# Mutating a nanobody against acyl carrier protein

Target, a bacterial acyl carrier protein: MVQKLVKSAASGEMSRHTTESKDYVMSNIEDRVRKIVAEQLGVKEEEVKAEASFVDDLGADSLDTVELVMALEEEFETEIPDEEAEKITTVQLAIDYINNNLS

Starting nanobody, numbered sequentially along its chain: QVQLQESGGGLVQAGGSLRLSCAASGSTDLIFFMGWYRQAPGKEREQVAGISSRGRIAYADSVKGRFTISRDNDTVYLQMNSLKPEDTAVYYCAAKSLAGPGSPDIEKYWGQGTQVTVSS

Backbone model:
């Protein structure tokens, strides 16, 4: 997400350090994916762990998983081919797909 | 604010067809899902079919091959063929949108429902 603390300095957001900036970017995507998963599946965000299976752990049915893909495509402005969508069965796999396909 | 207006329900004999329509109005530019849910007496509301802003389509197994969802701008249609008595339910149009740019919060909107009755 856009950070609004940027000023004429290259700025307070630069002060996030190179390593922490990488971690921040990863967490931002992770947090956004986890939020979407929680909203779509009607579970608490703290239940949405990276290794959680949508079906086995979070109670999704096959329709829920397709709608989850729809929400991810909209949030991240991407298209997920059907064959790739079928492979996205855990929270981490969703995060990985987004990270690999935004650049 | 999104408003949904449904039409097309009714009474039909088994094996017949109906076409439902749902027009969205208002703040429609962040809608990523439009679709149909149904609720039969004594049952939980269940998804029937949905279509995304990017053209992804989903169907419940019980309606695959018989129902077809399509979209024209902000209007979604559900063509229901080969109707069975077990398709009898109130059908609700639904829409989901993001709350704003870069926000993963999801807003849900519902129509008032239209009755579909399939007699044997």

Every structure and binding outcome here was computed, and nothing was measured.

## Round 1: R54S

R54S, in CDR2, was predicted to destabilize the complex. The nanobody's Arg54 had formed a salt bridge with target Glu74, hydrogen-bonded to the Glu73 backbone and rested against Glu77. Serine only grazed this acidic patch, probably being too short and lacking the charge to engage it. The starting design remained the template.

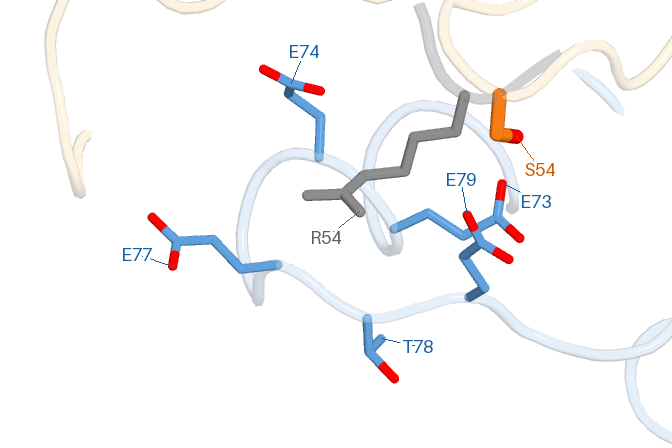
R54S near target Glu73, Glu74 and Glu77, with the old side chain gray, the new one orange and target residues blue. Throughout, dashed lines are the polar contacts of just the one model drawn; the text counts only contacts that most of the models share.

## Round 2: K96S

Predicted binding was weaker with K96S. This CDR3 mutation traded a salt bridge to target Glu67 for a hydrogen bond. The nanobody's Lys108 picked up a salt bridge to the same glutamate, but apparently did not make up the loss, and some CDR2 contacts also slipped.

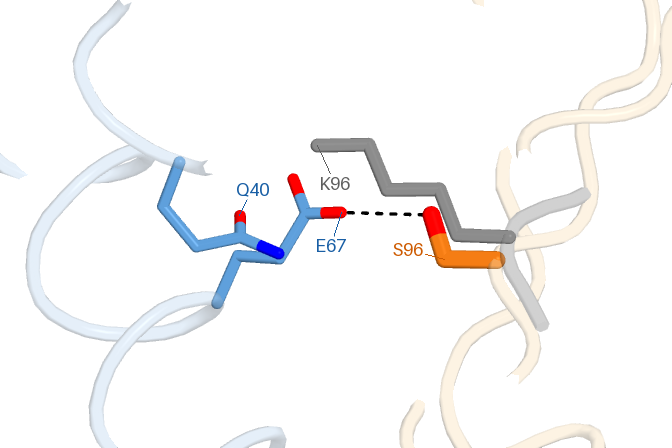
K96S beside target Gln40 and Glu67.

## Round 3: F32L/I57E

F32L/I57E was expected to hurt badly, and the complex could no longer be modelled reliably. In CDR1, Phe32 had lain against target Met70, Ala71 and Glu74, while Ile57 in CDR2 only brushed Val66 and Met70. Leucine may have covered that helix less well, or the added negative charge may have clashed with an acidic target.

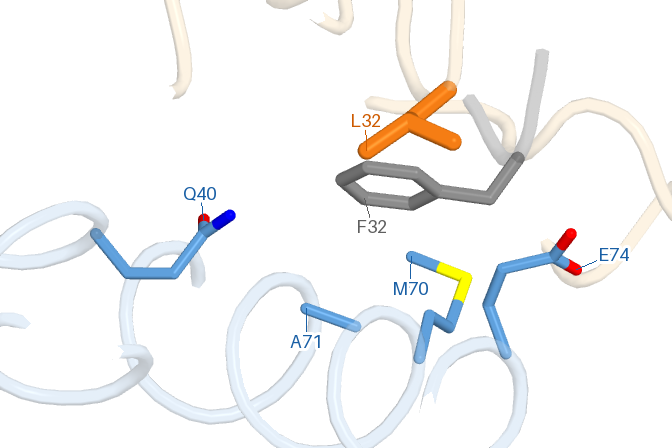
F32L with target Gln40, Met70, Ala71 and Glu74.

## Round 4: L98E

L98E was predicted to destabilize the complex severely. Leu98, in CDR3, had nestled against target Glu74 and Glu75, and the mutant had no dependable binding pose. Placing a carboxylate beside those glutamates probably added repulsion while removing a useful nonpolar surface.

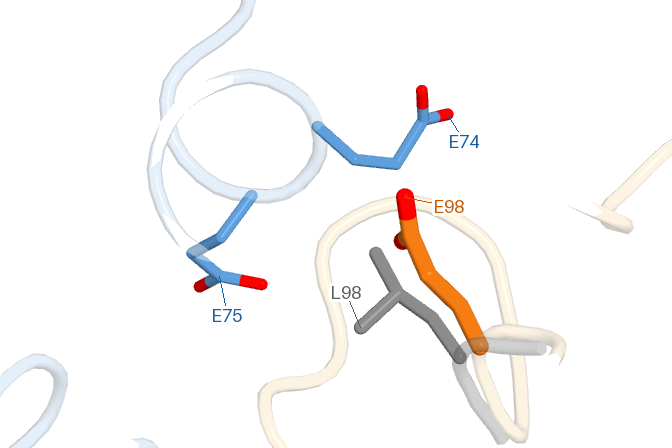
L98E next to target Glu74 and Glu75.

## Round 5: L98E/S103R

With L98E/S103R, predicted binding was again far weaker, and the nanobody's placement was uncertain. Ser103, also in CDR3, had only skimmed target Glu75. An arginine there might seem a good partner for that glutamate, but it did not rescue L98E, which had been very costly on its own.

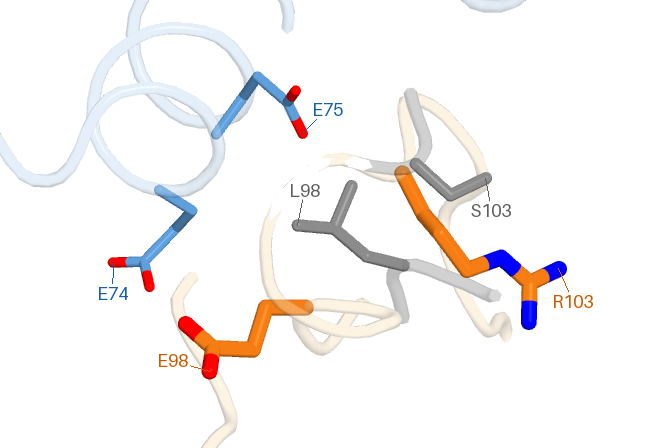
L98E/S103R near target Glu74 and Glu75.

## Round 6: S53G/L98D

S53G/L98D was expected to hurt greatly, leaving no trustworthy pose. Glycine removed the hydroxyl with which Ser53, in CDR2, could hydrogen-bond to target Glu74. Aspartate at 98 put negative charge beside Glu74 and Glu75, echoing L98E, although either mutation could have contributed.

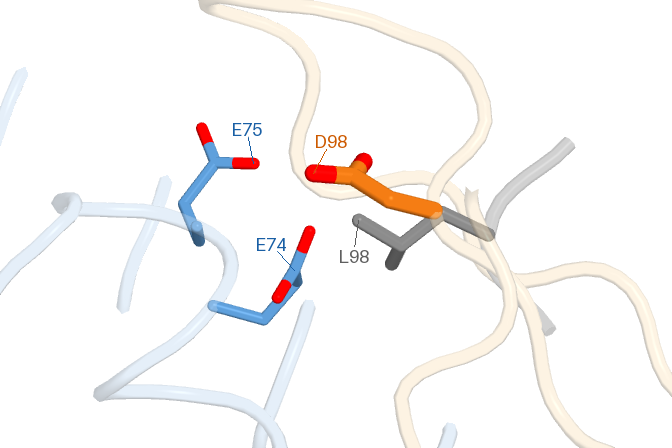
L98D alongside target Glu74 and Glu75.

## Round 7: S103E

S103E was predicted to stabilize the complex, and this variant became the template. Like the serine before it, the nanobody's Glu103 made only glancing contact with target Glu75. The contacts did not explain the gain, and charge alone would have argued against it.

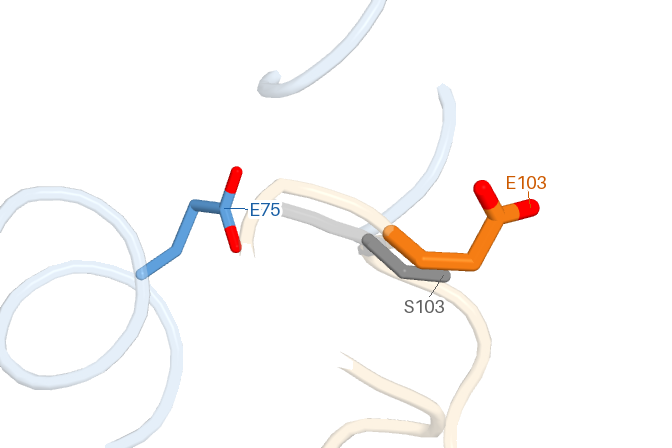
S103E near target Glu75.

## Round 8: R56L

Predicted binding became much weaker with R56L. In CDR2, Arg56 had stretched across target Val66, Val69 and Met70, formed salt bridges with Glu73 and Asp82, and hydrogen-bonded to the Ile80 backbone. Leucine kept only the contacts with Val66 and Met70, and the nanobody shifted. Arginine seemed to suit this site because it combines a greasy stem with a charged tip. The S103E template stayed.

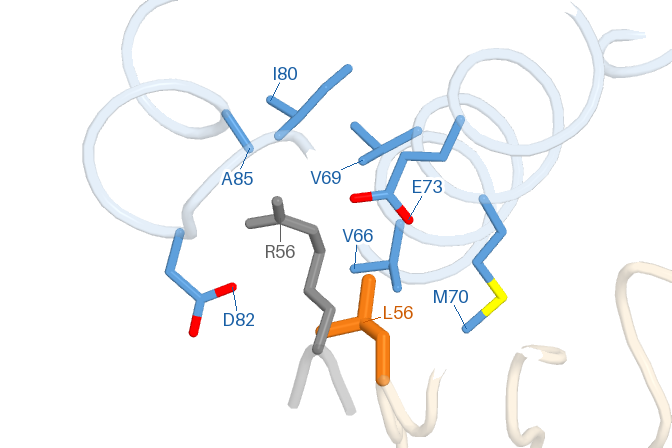
R56L among target Val66, Val69, Met70, Glu73, Ile80 and Asp82.

## Round 9: F33E/G102V

F33E/G102V was predicted to be strongly destabilizing, with no reliable arrangement of the partners. The CDR1 residue Phe33 had covered target Glu67 and Met70, so glutamate there would lose an aromatic face and approach a like charge. Gly102 in CDR3 had hardly reached target Glu75, but valine could have strained the loop. The two effects could not be separated.

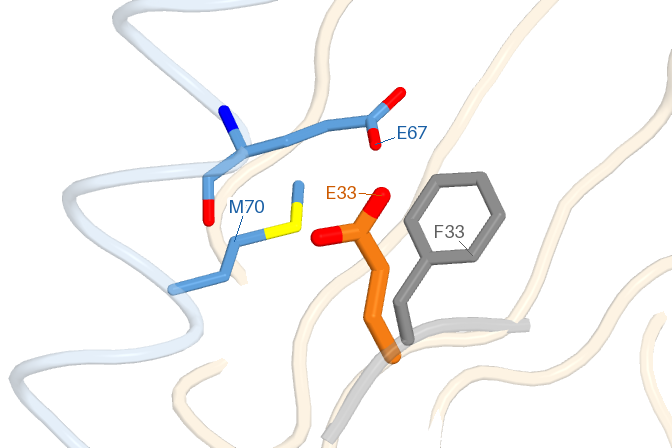
F33E, laid onto the earlier design's pose, with target Glu67 and Met70.

## Round 10: F32K/D105S

F32K/D105S was expected to hurt substantially, and its pose was unresolved. Lysine replaced the ring that had sat against target Met70 and Ala71. In CDR3, serine removed Asp105's salt bridge to target Lys35, along with its unfavorable closeness to Glu39. Both rounds that replaced Phe32 had now fared poorly, though each included a second mutation.

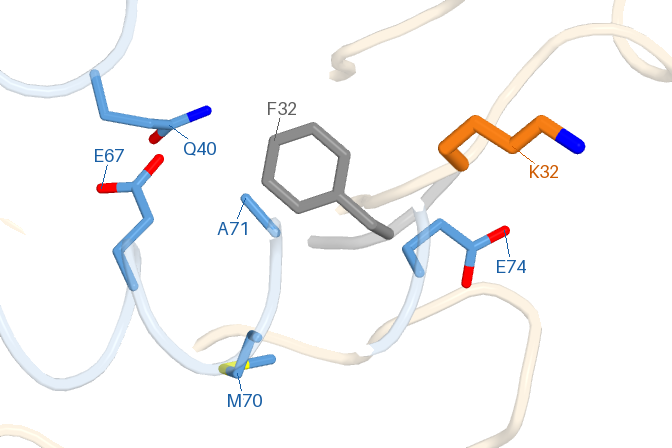
F32K with target Gln40, Glu67, Met70, Ala71 and Glu74.

## Round 11: G102R

G102R left predicted binding about the same and was not kept. Where glycine had grazed target Glu75, the new arginine came close to target Arg32, a like charge. The nanobody's Lys96 also lost a hydrogen bond it made to target Gln40 in the template. Position 102 apparently had room for a large side chain, but arginine gained nothing there.

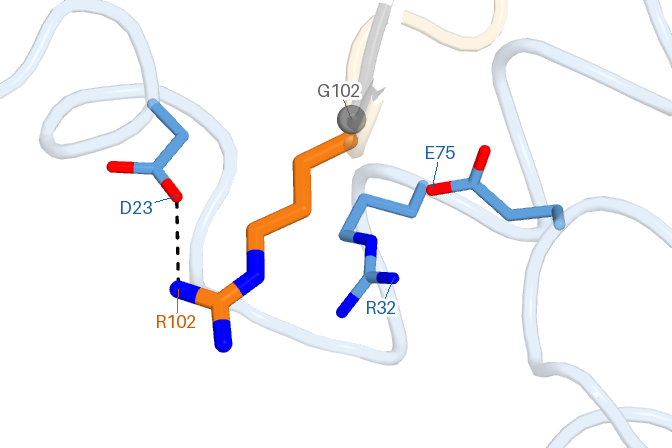
G102R near target Asp23, Arg32 and Glu75.

## Round 12: L30F/L98F

L30F/L98F was expected neither to help nor to hurt, so the template stayed. Position 30 in CDR1 remained on the fringe of target Glu74. Phe98 kept leucine's contacts with target Glu74 and Glu75 and also reached Ile36 and Ala71. This suggested that a larger hydrophobic residue could fit, though the wider contact brought the pair no net benefit.

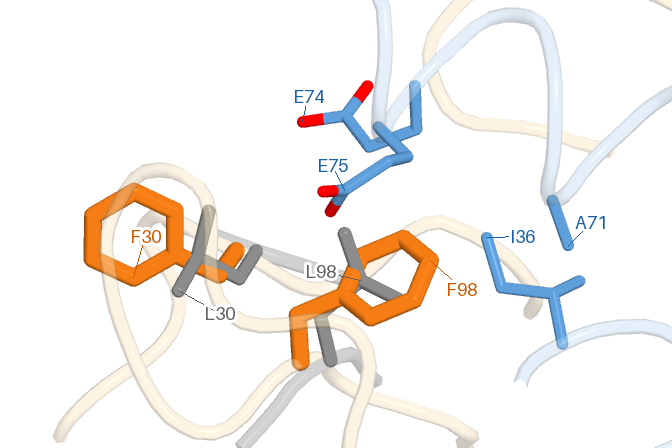
L30F/L98F with target Ile36, Ala71, Glu74 and Glu75.

## Round 13: K96L

K96L made predicted binding far weaker, and no convincing pose emerged. Leucine could supply neither Lys96's salt bridge to target Glu67 nor its hydrogen bond to Gln40. Together with the milder loss from serine in round 2, this suggested that the site needs a polar partner, preferably a positive one.

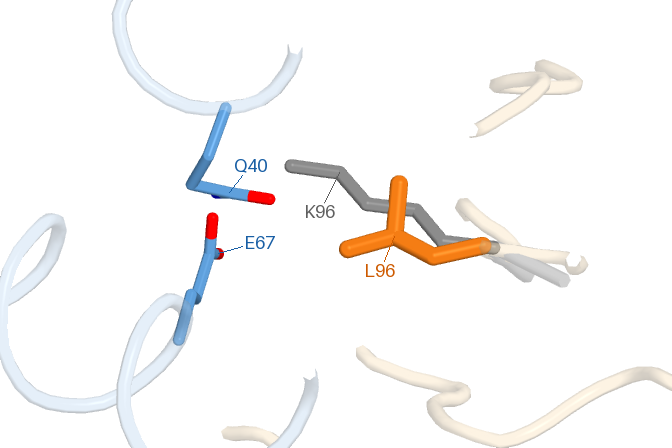
K96L beside target Gln40 and Glu67.

## Round 14: S53Y

S53Y was predicted to destabilize the complex. Ser53's hydrogen bond to target Glu74 disappeared, and tyrosine found no lasting contact in its place. Both side chains carry a hydroxyl, but tyrosine probably held it too far from the backbone to meet the glutamate.

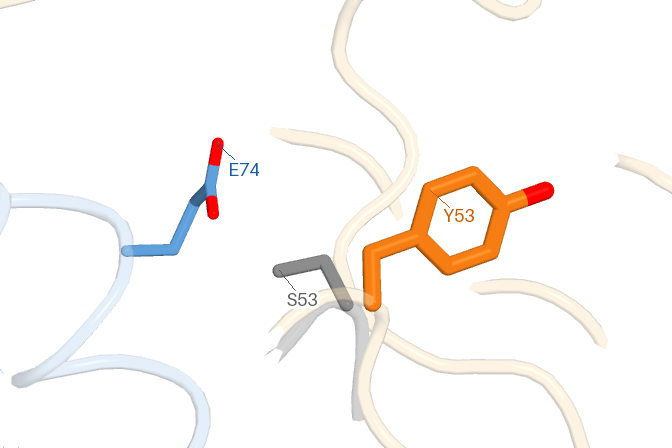
S53Y near target Glu74.

## Round 15: L98Y/G102S

For L98Y/G102S, predicted binding was much weaker and the docking uncertain. Phenylalanine at 98 and arginine at 102 had both been tolerated, so size alone was an unlikely cause. Tyrosine's hydroxyl may have fitted poorly near target Glu74 and Glu75, but an effect of Ser102 on the loop could not be excluded.

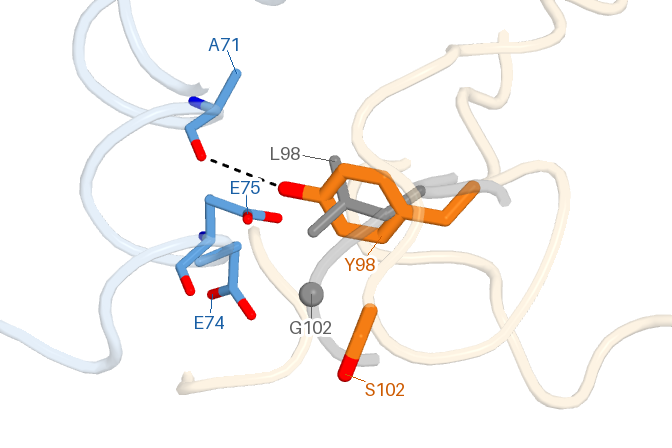
L98Y/G102S with target Ala71, Glu74 and Glu75.

## Round 16: L98R

L98R was expected to hurt considerably. Despite its complementary charge, Arg98 formed no salt bridge, touching target Glu74 and losing Glu75. Elsewhere, the nanobody's Phe32 came away from target Met70, and its Pro104 from target Arg32 and Ile36. With both charges faring poorly at 98, leucine's value probably lay in its nonpolar fit.

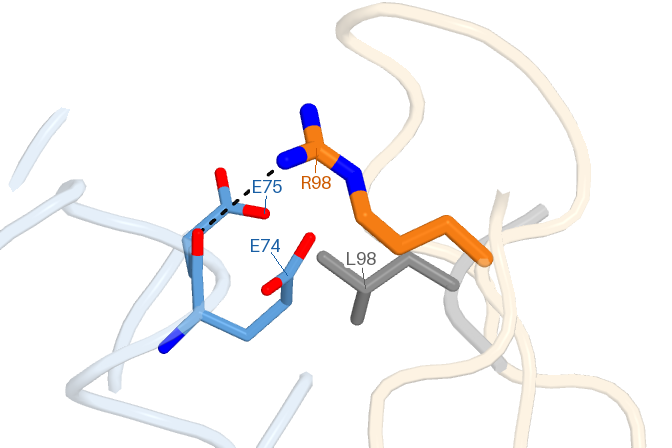
L98R beside target Glu74 and Glu75.

## Round 17: I57R/A58L

I57R/A58L, in CDR2, was predicted to stabilize the complex and was carried forward. Ala58 had reached only target Val66, whereas Leu58 spread across Leu63, Val66, Glu67 and Met70. The nanobody's Lys96 also settled against Glu67. Arg57, like isoleucine, only brushed Val66 and Met70. Fuller coverage of this largely hydrophobic patch was a plausible cause, but neither mutation was tried alone, and the added positive charge may have mattered too.

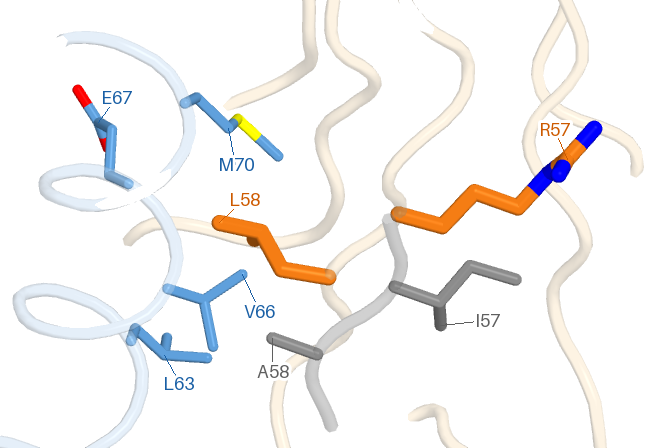
I57R/A58L with target Leu63, Val66, Glu67 and Met70.

## The final design

The best design carried I57R/A58L/S103E. Its predicted binding was far stronger than that of the starting nanobody, with moderate confidence in the modelled interface.

Final sequence: QVQLQESGGGLVQAGGSLRLSCAASGSTDLIFFMGWYRQAPGKEREQVAGISSRGRRLYADSVKGRFTISRDNDTVYLQMNSLKPEDTAVYYCAAKSLAGPGEPDIEKYWGQGTQVTVSS

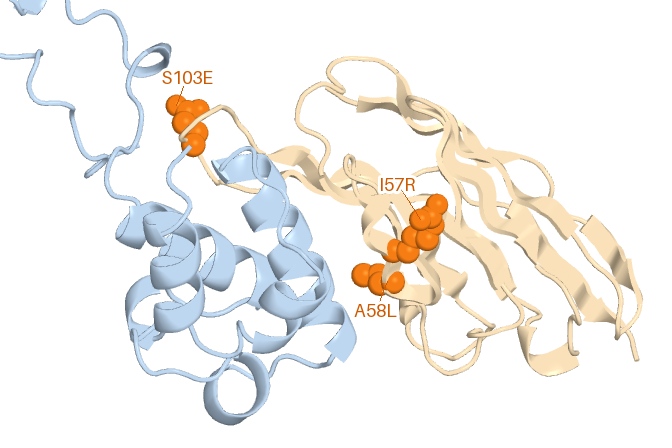
The whole final complex, with the target pale blue, the nanobody pale orange and the side chains that differ from the start as orange spheres.

## What this target wants from a binder

The predictions favor a binder that covers the hydrophobic face of the target helix around Val66 and Met70 while pairing with the acidic residues beside it. On the nanobody, Phe32, Phe33 and Leu58 supplied that cover, although the evidence for each came from paired mutations. Position 98 favored a nonpolar side chain, leucine or possibly phenylalanine, even next to glutamates.

Positive charge was favored at specific sites: Arg56 for target Glu73 and Asp82, Lys96 for Glu67, and Arg54 along Glu73 and Glu77, though its salt bridge to Glu74 was absent from the final model. Position 53 suited a small hydrogen-bond donor for target Glu74. The nanobody's Pro104, Asp105 and Ile106 met the neighboring target helix around Lys35 and Glu39, but were never varied alone. Glu103 was favored for reasons the contacts did not reveal.

The predictions argue against either charge at 98, tyrosine at 53, and giving up the long basic side chains at 54, 56 and 96. On this acidic target, a positive charge appeared to earn its place where it could reach a partner without displacing a good hydrophobic contact.